Side-chain replacements in a minibinder against a cobalamin B12-binding domain

The target was a cobalamin B12-binding domain protein, possibly one domain of a longer chain. The site consisted largely of loops, bordered by helices. Every structure here was predicted, and each verdict on binding was computed from those models rather than measured.

Target sequence: MKTYRILIAKPGLDGHDRGAKVVAHALRDAGFEVIYTGLRQTPEQIVKTAIQEDVDLIGLSILSGAHIELTRKVLELMKKEGIENIPIIVGGIIPPEDVPILLNMGVKKVFGPGTLLSEIIKEVKAILEEGVTKASGS

Starting binder, 93 residues: MFKLNFKEIKEYLERYAKLDVIFAENGKLSEEEEKEYKEVGSYFYEAIMADEEDKKEYKEILKEDDQSDDNEEDRYDAAIYYAFRFYYLEARR

Here is the predicted structure of the unmutated complex.
Amino acid sequence: MKTYRILIAKPGLDGHDRGAKVVAHALRDAGFEVIYTGLRQTPEQIVKTAIQEDVDLIGLSILSGAHIELTRKVLELMKKEGIENIPIIVGGIIPPEDVPILLNMGVKKVFGPGTLLSEIIKEVKAILEEGVTKASGS
Amino acid sequence: MFKLNFKEIKEYLERYAKLDVIFAENGKLSEEEEKEYKEVGSYFYEAIMADEEDKKEYKEILKEDDQSDDNEEDRYDAAIYYAFRFYYLEARR
């Protein structure tokens, strides 16, 4: 049985990390291997870590209002590095009007403020199970 | 703080978001960009401290989130976060 590896990252200047830490702990408790990058990461550092750690999913925690541009930069770098197949989720203070924009860019799921940890775990499991099915071609 | 010019608050939050993108591109801020960050942080911090309701809620959020404003950088980060959180609550109203 595979243990999925999840990268939780905070790109940019955003110093508010309680939510990211709580999500990382909840995912670990649910049986995932979780890597948390810490604060003030560049998209380049995030993608480099994703490659080096061979992660199965990337989660971005963005509380700065730059969620669209930061997510775009991560996605562009993932494409450049050939890892665009890795699913990405975005969480933070995300206005409802920005959710469709992020989804159309290729983000698998967006979590706004107040999302239950149990919902986040459920959606992560669903994304990872879907990816295994599609990758196998069965 | 937020009984004041809501449009100006939005402008300062947008200035911060631009710095966030610059940091993402360069891995650092220039001396001028660091000055801009401090200007945004001090704008919000002063506005928070000038209003007793904002000050009270700001301190509660720091405590609840296990965050600090003991040094200038942490203070500016906390003030900007408070302003961003407040703006989105008001904008949704």
């Amino acid at each position: 049985m595979k243990t999925y590896r999840i990268l939780i990252a905070k790109p940019g200047l955003d110093g508010h990390d309680r939510g990211a830490k709580v999500v990382a702990h909840a995912l670990r408790d649910a049986g995932f291997e979780v890597i948390y990058t810490g604060l003030r990461q560049t998209p380049e550092q995030i993608v480099k870590t994703a490659i080096q750690e061979d992660v199965d999913l990337i989660g971005l925690s963005i509380l700065s209002g730059a969620h669209i541009e930061l997510t775009r930069k991560v996605l562009e770098l993932m494409k450049k590095e050939g890892i665009e197949n890795i699913p990405i989720i975005v969480g933070g203070i995300i206005p409802p009007e920005d959710v469709p924009i992020l989804l159309n860019m290729g983000v698998k799921k967006v979590f706004g403020p107040g999302t239950l940890l149990s919902e986040i775990i459920k959606e992560v499991k669903a994304i990872l199970e879907e990816g295994v099915t599609k990758a196998s071609g069965s | 703080m937020f009984k004041l010019n809501f449009k100006e608050i939005k402008e300062y939050l947008e200035r911060y978001a631009k710095l966030d993108v610059i940091f993402a591109e360069n891995g650092k801020l220039s001396e001028e960009e660091e000055k801009e960050y401090k200007e945004v942080g001090s704008y919000f911090y002063e506005a928070i401290m000038a209003d007793e309701e904002d000050k009270k809620e700001y301190k509660e959020i720091l405590k609840e989130d296990d965050q600090s404003d003991d040094n200038e950088e942490d203070r500016y980060d906390a003030a900007i976060y408070y302003a961003f959180r407040f703006y989105y609550l008001e904008a949704r109203r």

At the start, helix 1 of the binder lay against the target's Gly12, Leu13 and Ser64, the end of helix 3 met target His16 and Arg18, and helix 4 reached target Ile93 and Pro95. Replacements always refer to the binder. Each step was compared with the parent sequence, the best design up to that point.

Step 1. F23W, R85M and Y88N left predicted binding essentially unchanged. On helix 1, Trp23 kept the phenylalanine's contacts with target Gly12, Leu13 and Arg40 and extended to Gln41 and Thr42. On helix 4, Met85 settled against target Ile93, which arginine had only grazed, while Asn88 lost the tyrosine's contact with target Pro95. Gains and losses may have cancelled, and the parent sequence was retained.

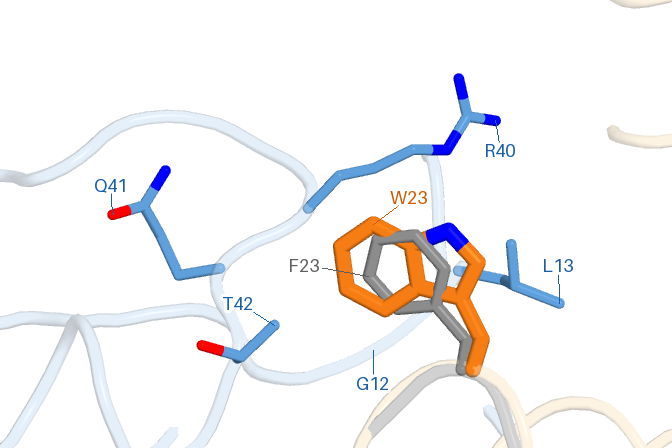
F23W beside target Gly12, Leu13, Arg40, Gln41 and Thr42, with the old side chain gray, the new one orange and target residues blue. Only one of the repeated predictions is pictured each time, with dashes for its possible hydrogen bonds; the text goes by what most predictions agree on, which may be fewer bonds.

Step 2. Y16I, V21E, D65Y and Y81A were strongly disfavored by the calculation and were dropped. No reliable pose emerged, so only the old contacts offered clues. Binder Tyr16 had covered target Leu13 and Ser64, and binder Asp65 and Tyr81 had both engaged target His16. V21E also put an acid where valine had touched target Glu69, possibly causing repulsion.

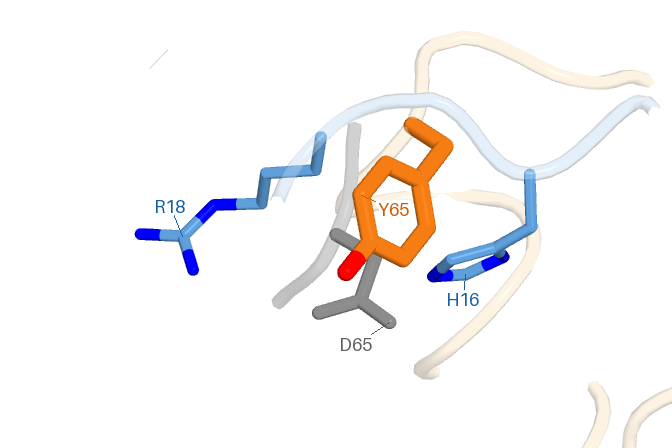
D65Y near target His16 and Arg18, with the variant overlaid on the earlier pose.

Step 3. With D20M and Y88V, the design was expected to be a weaker binder and was set aside. Binder Asp20 had hydrogen-bonded to target Ser64 and the Leu13 backbone. Methionine made neither bond and lost contact with target Gly12 and Ala66. Binder Val88 still reached target Ile93 and Pro95, so the long, nonpolar residue at position 20 seemed the likelier cause.

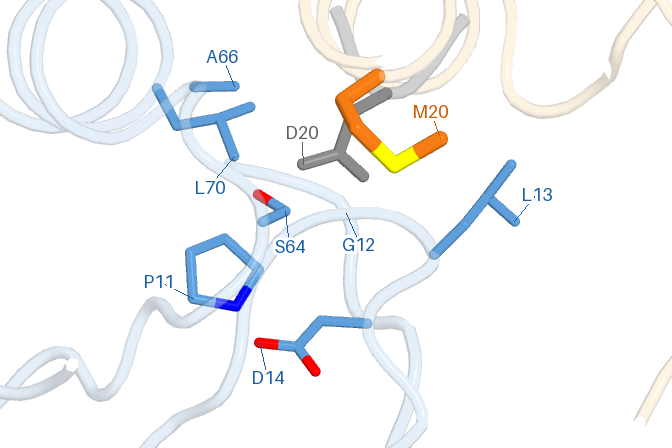
D20M among target Gly12, Leu13, Ser64, Ala66 and Leu70.

Step 4. The variant carrying Y16R, D65R, E73S and D77I underperformed in silico and was not kept. Binder Arg16 only brushed the target's Leu13 and Ser64, where the tyrosine ring had rested. Binder Arg65 lost the aspartate's hydrogen bond to target His16 and its contact with Arg18, whose charge could repel another arginine. Binder Ile77 gained packing against target Gly15 and His16, apparently too little to compensate, and position 73 had no stable contact in either model.

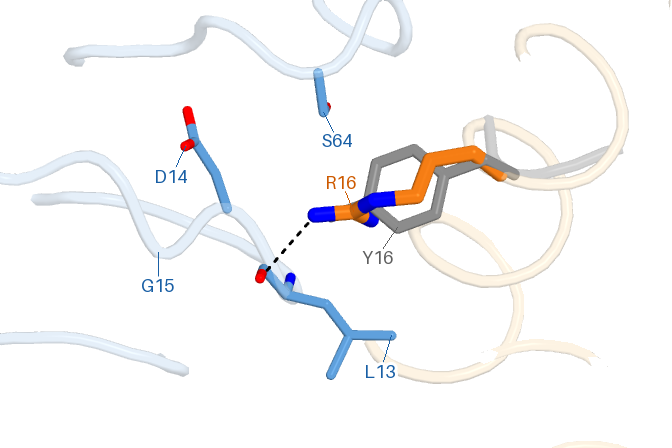
Y16R beside target Leu13, Asp14, Gly15 and Ser64.

Step 5. E73S, Y81K and F84M reduced predicted binding, leaving the parent sequence in place. On helix 4, Lys81 touched target Leu63 instead of His16. Binder Met84 kept the phenylalanine's contacts with target Ser64, Gly65 and Ile93 but lost Leu63, and Ser73 again stayed clear of the target. Exchanging rings for flexible chains may have loosened the fit.

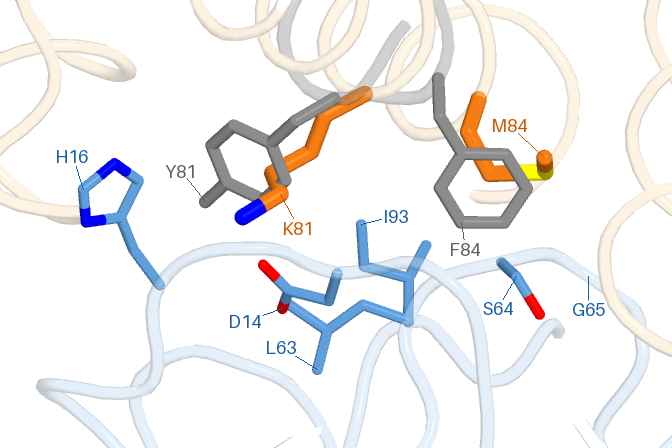
F84M and Y81K near target His16, Leu63, Ser64, Gly65 and Ile93.

Step 6. D20T and D74E improved predicted binding, and this variant became the parent sequence. Binder Thr20 kept the hydrogen bond to the target's Leu13 backbone and rested against Leu13 and Ser64, though the bond to Ser64 disappeared. Threonine could plausibly fit here without the cost of burying a charge. Binder Tyr16 also gained a bond to that backbone, and binder Asp77 formed a salt bridge with target Arg40. Position 74 had no lasting contact before or after, but its contribution was not tested separately.

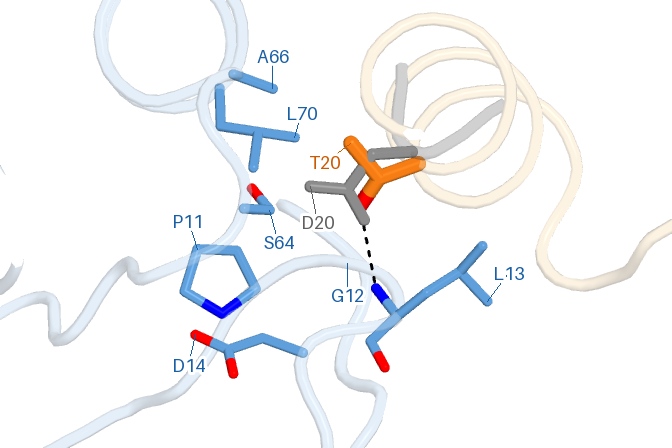
D20T among target Gly12, Leu13, Ser64, Ala66 and Leu70.

Step 7. The combination A24T, E73D, D77E and R85P was computed to be highly unfavorable and was discarded. The complex could not be modelled with confidence. Binder Ala24 had sat against target Pro43, perhaps with little room for a branched residue. Binder Glu73 and Asp77 had both paired with target Arg40 in the parent sequence, and changing their lengths could have upset that geometry. Proline at binder position 85 may also have distorted helix 4.

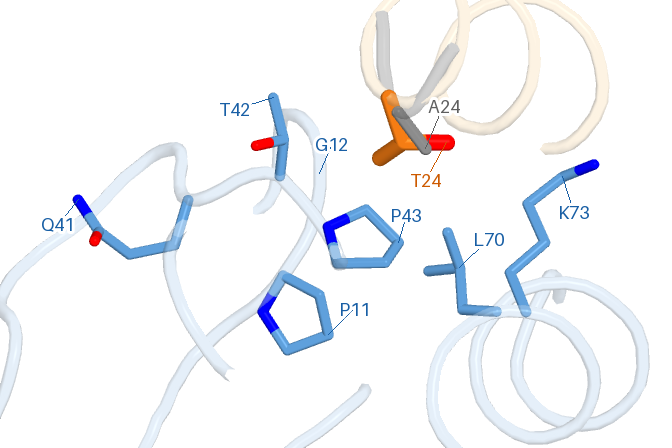
A24T near target Gly12, Thr42, Pro43, Leu70 and Lys73.

Step 8. With M1G, K35A, E73Q and R93Q, the variant outperformed the parent sequence in silico and replaced it. Binder Gln73 lay against target Arg40 without the glutamate's salt bridge, and the other replaced positions had no stable target contacts. Elsewhere, binder Tyr81 gained a hydrogen bond to target His16, and binder Gln67 one to the target's Gly15 backbone, while binder Asp65 came near the like-charged target Asp17. These mixed shifts did not clearly explain the gain.

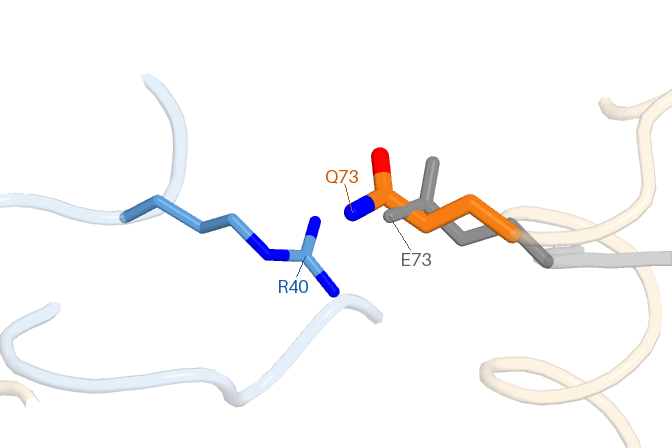
E73Q beside target Arg40.

Step 9. T20I and F84L sharply reduced predicted binding and were rejected. Binder Thr20 now sat against target Gly12, Ala66 and Leu70. Isoleucine traded Gly12 for Leu13 and Ser64, while binder Tyr16 lost its bonds to the backbone of target Leu13 and Asp14. Binder Leu84 reached only target Ser64, giving up Leu63, Gly65 and Ile93. Either crowding at position 20 or the missing ring at 84 could have been responsible.

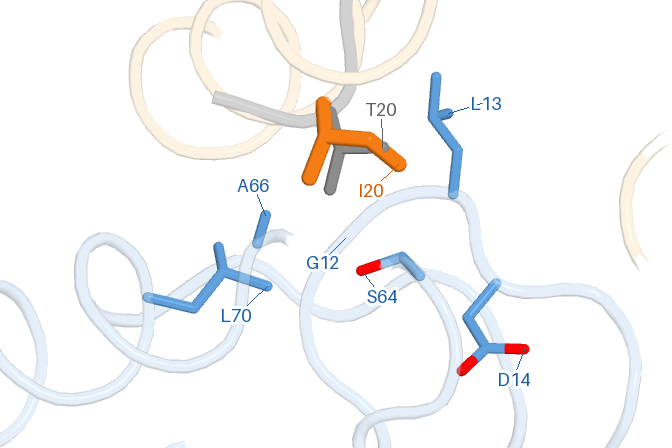
T20I among target Gly12, Leu13, Asp14, Ser64, Ala66 and Leu70.

Step 10. F23D, E25Q and Y81F gave what was expected to be a much weaker binder, so the parent sequence stood. No dependable pose was obtained. Binder Phe23 had covered target Gly12, Leu13, Arg40 and Thr42, a surface that a small acid would probably leave exposed. The other replacements removed the charge that paired binder Glu25 with target Lys73 and the hydroxyl of binder Tyr81, which had hydrogen-bonded to target His16.

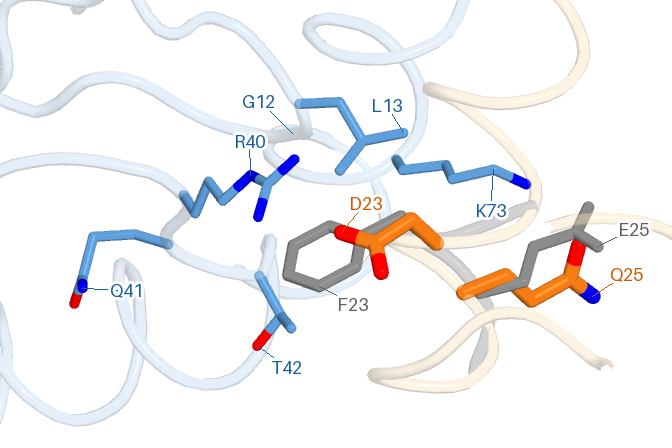
F23D and E25Q near target Gly12, Leu13, Arg40, Thr42 and Lys73.

Step 11. The calculation strongly disfavored Y16E, T20H and D65N, and none was carried forward. Binder Glu16 merely grazed target Ser64, losing the tyrosine's packing and backbone bonds around Leu13 and Asp14. Binder His20 bonded to the target's Leu13 backbone, and binder Asn65 to the backbone of target Gly15, Asp17 and Arg18, though no longer to His16. The added bonds apparently could not offset the lost ring or the extra bulk at position 20.

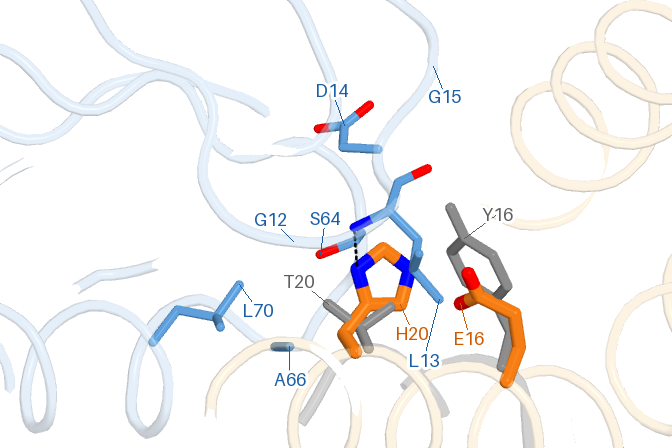
T20H and Y16E near target Gly12, Leu13, Asp14, Ser64 and Ala66.

Step 12. A17S, F23M, F84Y and Y88D together underperformed by a wide margin in silico and were dropped. Binder Ser17 and Tyr84 each gained a hydrogen bond to the target's Ser64 backbone, but packing thinned. Binder Met23 held only target Leu13, Tyr84 lost target Leu63 and Ile93, and binder Asp88 lost target Pro95. The lost nonpolar coverage probably outweighed the new bonds.

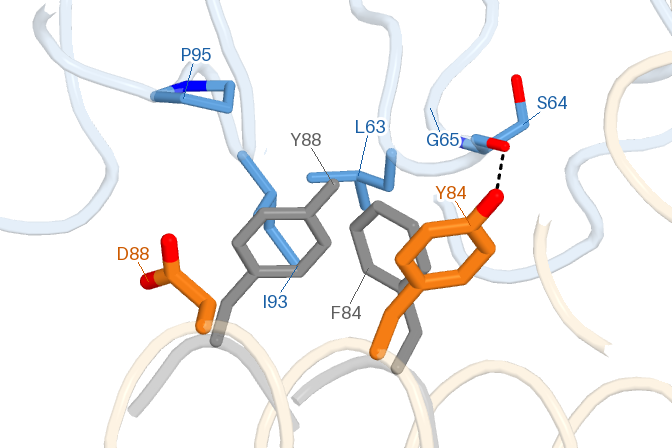
F84Y and Y88D near target Leu63, Ser64, Gly65, Ile93 and Pro95.

Step 13. Predicted binding was about the same after Y16W, F84Y and R92E, and the parent sequence remained. Binder Trp16 lacked the tyrosine's hydrogen bonds but lay against target Leu13, Asp14 and Leu63. Binder Tyr84 touched target Leu63 and Ser64 and bonded to the Gly65 backbone, suggesting that F84Y alone did not account for step 12. Binder Glu92 gave up the arginine's salt bridge with target Glu97 at no evident net cost.

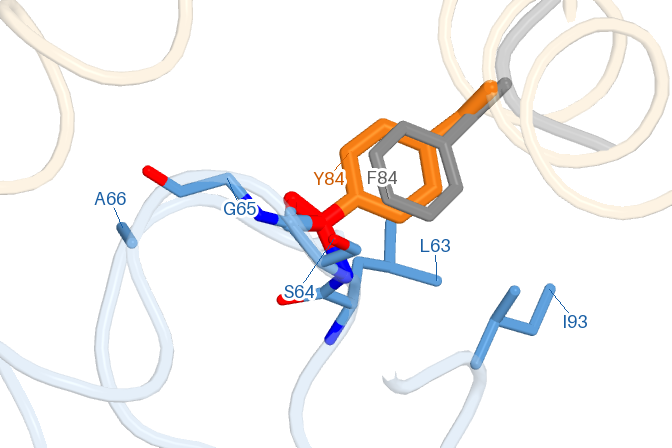
F84Y among target Leu63, Ser64, Gly65, Ala66 and Ile93.

Step 14. Q73W and Y81W were computed to be unfavorable and were not adopted. Binder Trp73 lost the glutamine's contact with target Arg40. Binder Trp81 spread over target His16, Leu63 and Ile93 but lacked the tyrosine's hydrogen bond to His16. A broader contact surface was evidently not enough, though the contacts did not single out a cause.

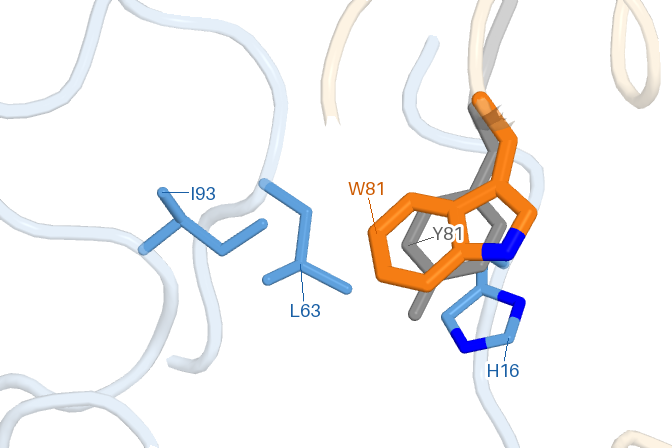
Y81W beside target His16, Leu63 and Ile93.

Step 15. Predicted binding was greatly reduced by L19Q, T20F, E64Q and F84N, which were discarded. The model offered no trustworthy pose. Binder Leu19 and Glu64 had been at the fringe of the interface, so suspicion fell on the others. Phenylalanine was probably too large for the space Thr20 occupied beside target Gly12, Ala66 and Leu70, and Asn84 too small and polar to cover target Leu63 and Ile93.

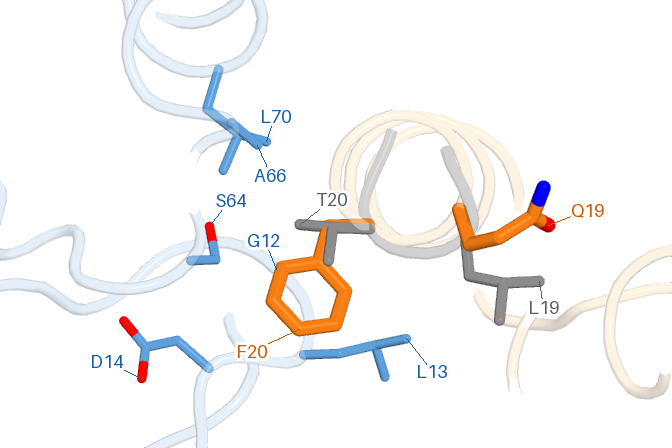
T20F and L19Q near target Gly12, Leu13, Ser64, Ala66 and Leu70.

Step 16. Y16F, K59R and F86K produced a design expected to be a stronger binder, which became the parent sequence. Binder Phe16 lost the tyrosine's backbone hydrogen bonds but stayed against target Leu13 and Ser64, suggesting that the ring mattered more than the hydroxyl. Binder Leu29 regained target Leu13, and binder Asp65 regained target Arg18 and no longer sat close to Asp17. Positions 59 and 86 made no persistent target contacts, but may have contributed indirectly.

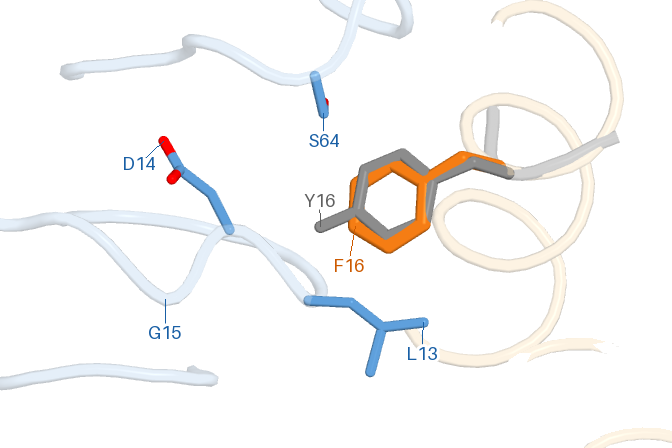
Y16F beside target Leu13, Asp14, Gly15 and Ser64.

Step 17. E25D and R92Y were disfavored by the calculation, and the parent sequence was kept. Binder Asp25 preserved the salt bridge with target Lys73 but lost the longer glutamate's packing against it. Binder Tyr92 touched target Pro95, Pro96 and Glu97 and hydrogen-bonded to Glu97, but forfeited the salt bridge that arginine now made with target Asp98. Since R92E had been tolerated in step 13, the lost charge was not a sufficient explanation, and the shortened side chain at position 25 may have mattered.

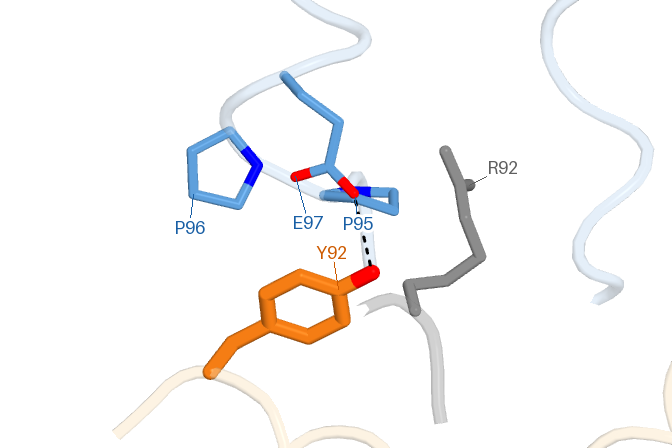
R92Y near target Pro95, Pro96 and Glu97, with the old binder overlaid on the new pose.

The best design overall came from step 16 and carried M1G, Y16F, D20T, K35A, K59R, E73Q, D74E, F86K and R93Q. Its predicted binding was much improved over the start, and its interface was modelled with confidence.

Final sequence: GFKLNFKEIKEYLERFAKLTVIFAENGKLSEEEEAEYKEVGSYFYEAIMADEEDKKEYREILKEDDQSDDNEQERYDAAIYYAFRKYYLEARQ

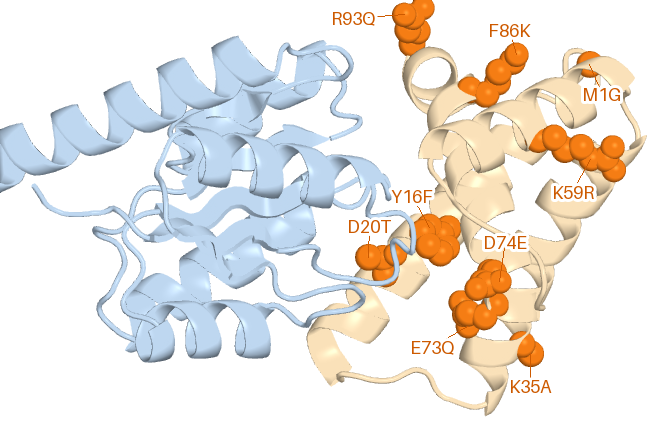
The final complex, with the target pale blue, the binder pale orange and side chains that differ from the start as orange spheres.

Because replacements came in groups, preferences at single positions remained inferences. The predictions favored aromatic rings at binder positions 16 and 23 around target Leu13, and at 84 beside target Ser64. Phenylalanine served at each, with tryptophan tolerated at 16 and 23 and tyrosine at 84. Position 20 appeared to need a compact residue, preferably threonine, among target Gly12, Ser64, Ala66 and Leu70.

Around this core, the favored design kept Ala24 against target Pro43, Tyr81 against target His16 and Leu63, and Tyr88 and Leu89 over target Ile93 and Pro95. Its charged residues paired binder Glu25 with target Lys73, Asp65 with target His16 and Arg18, Asp77 with target Arg40 and, less critically, Arg92 with target Asp98. The calculations argued against larger side chains at position 20, against non-aromatic residues at 16, 23, 81 and 84, and against giving up close packing for extra hydrogen bonds.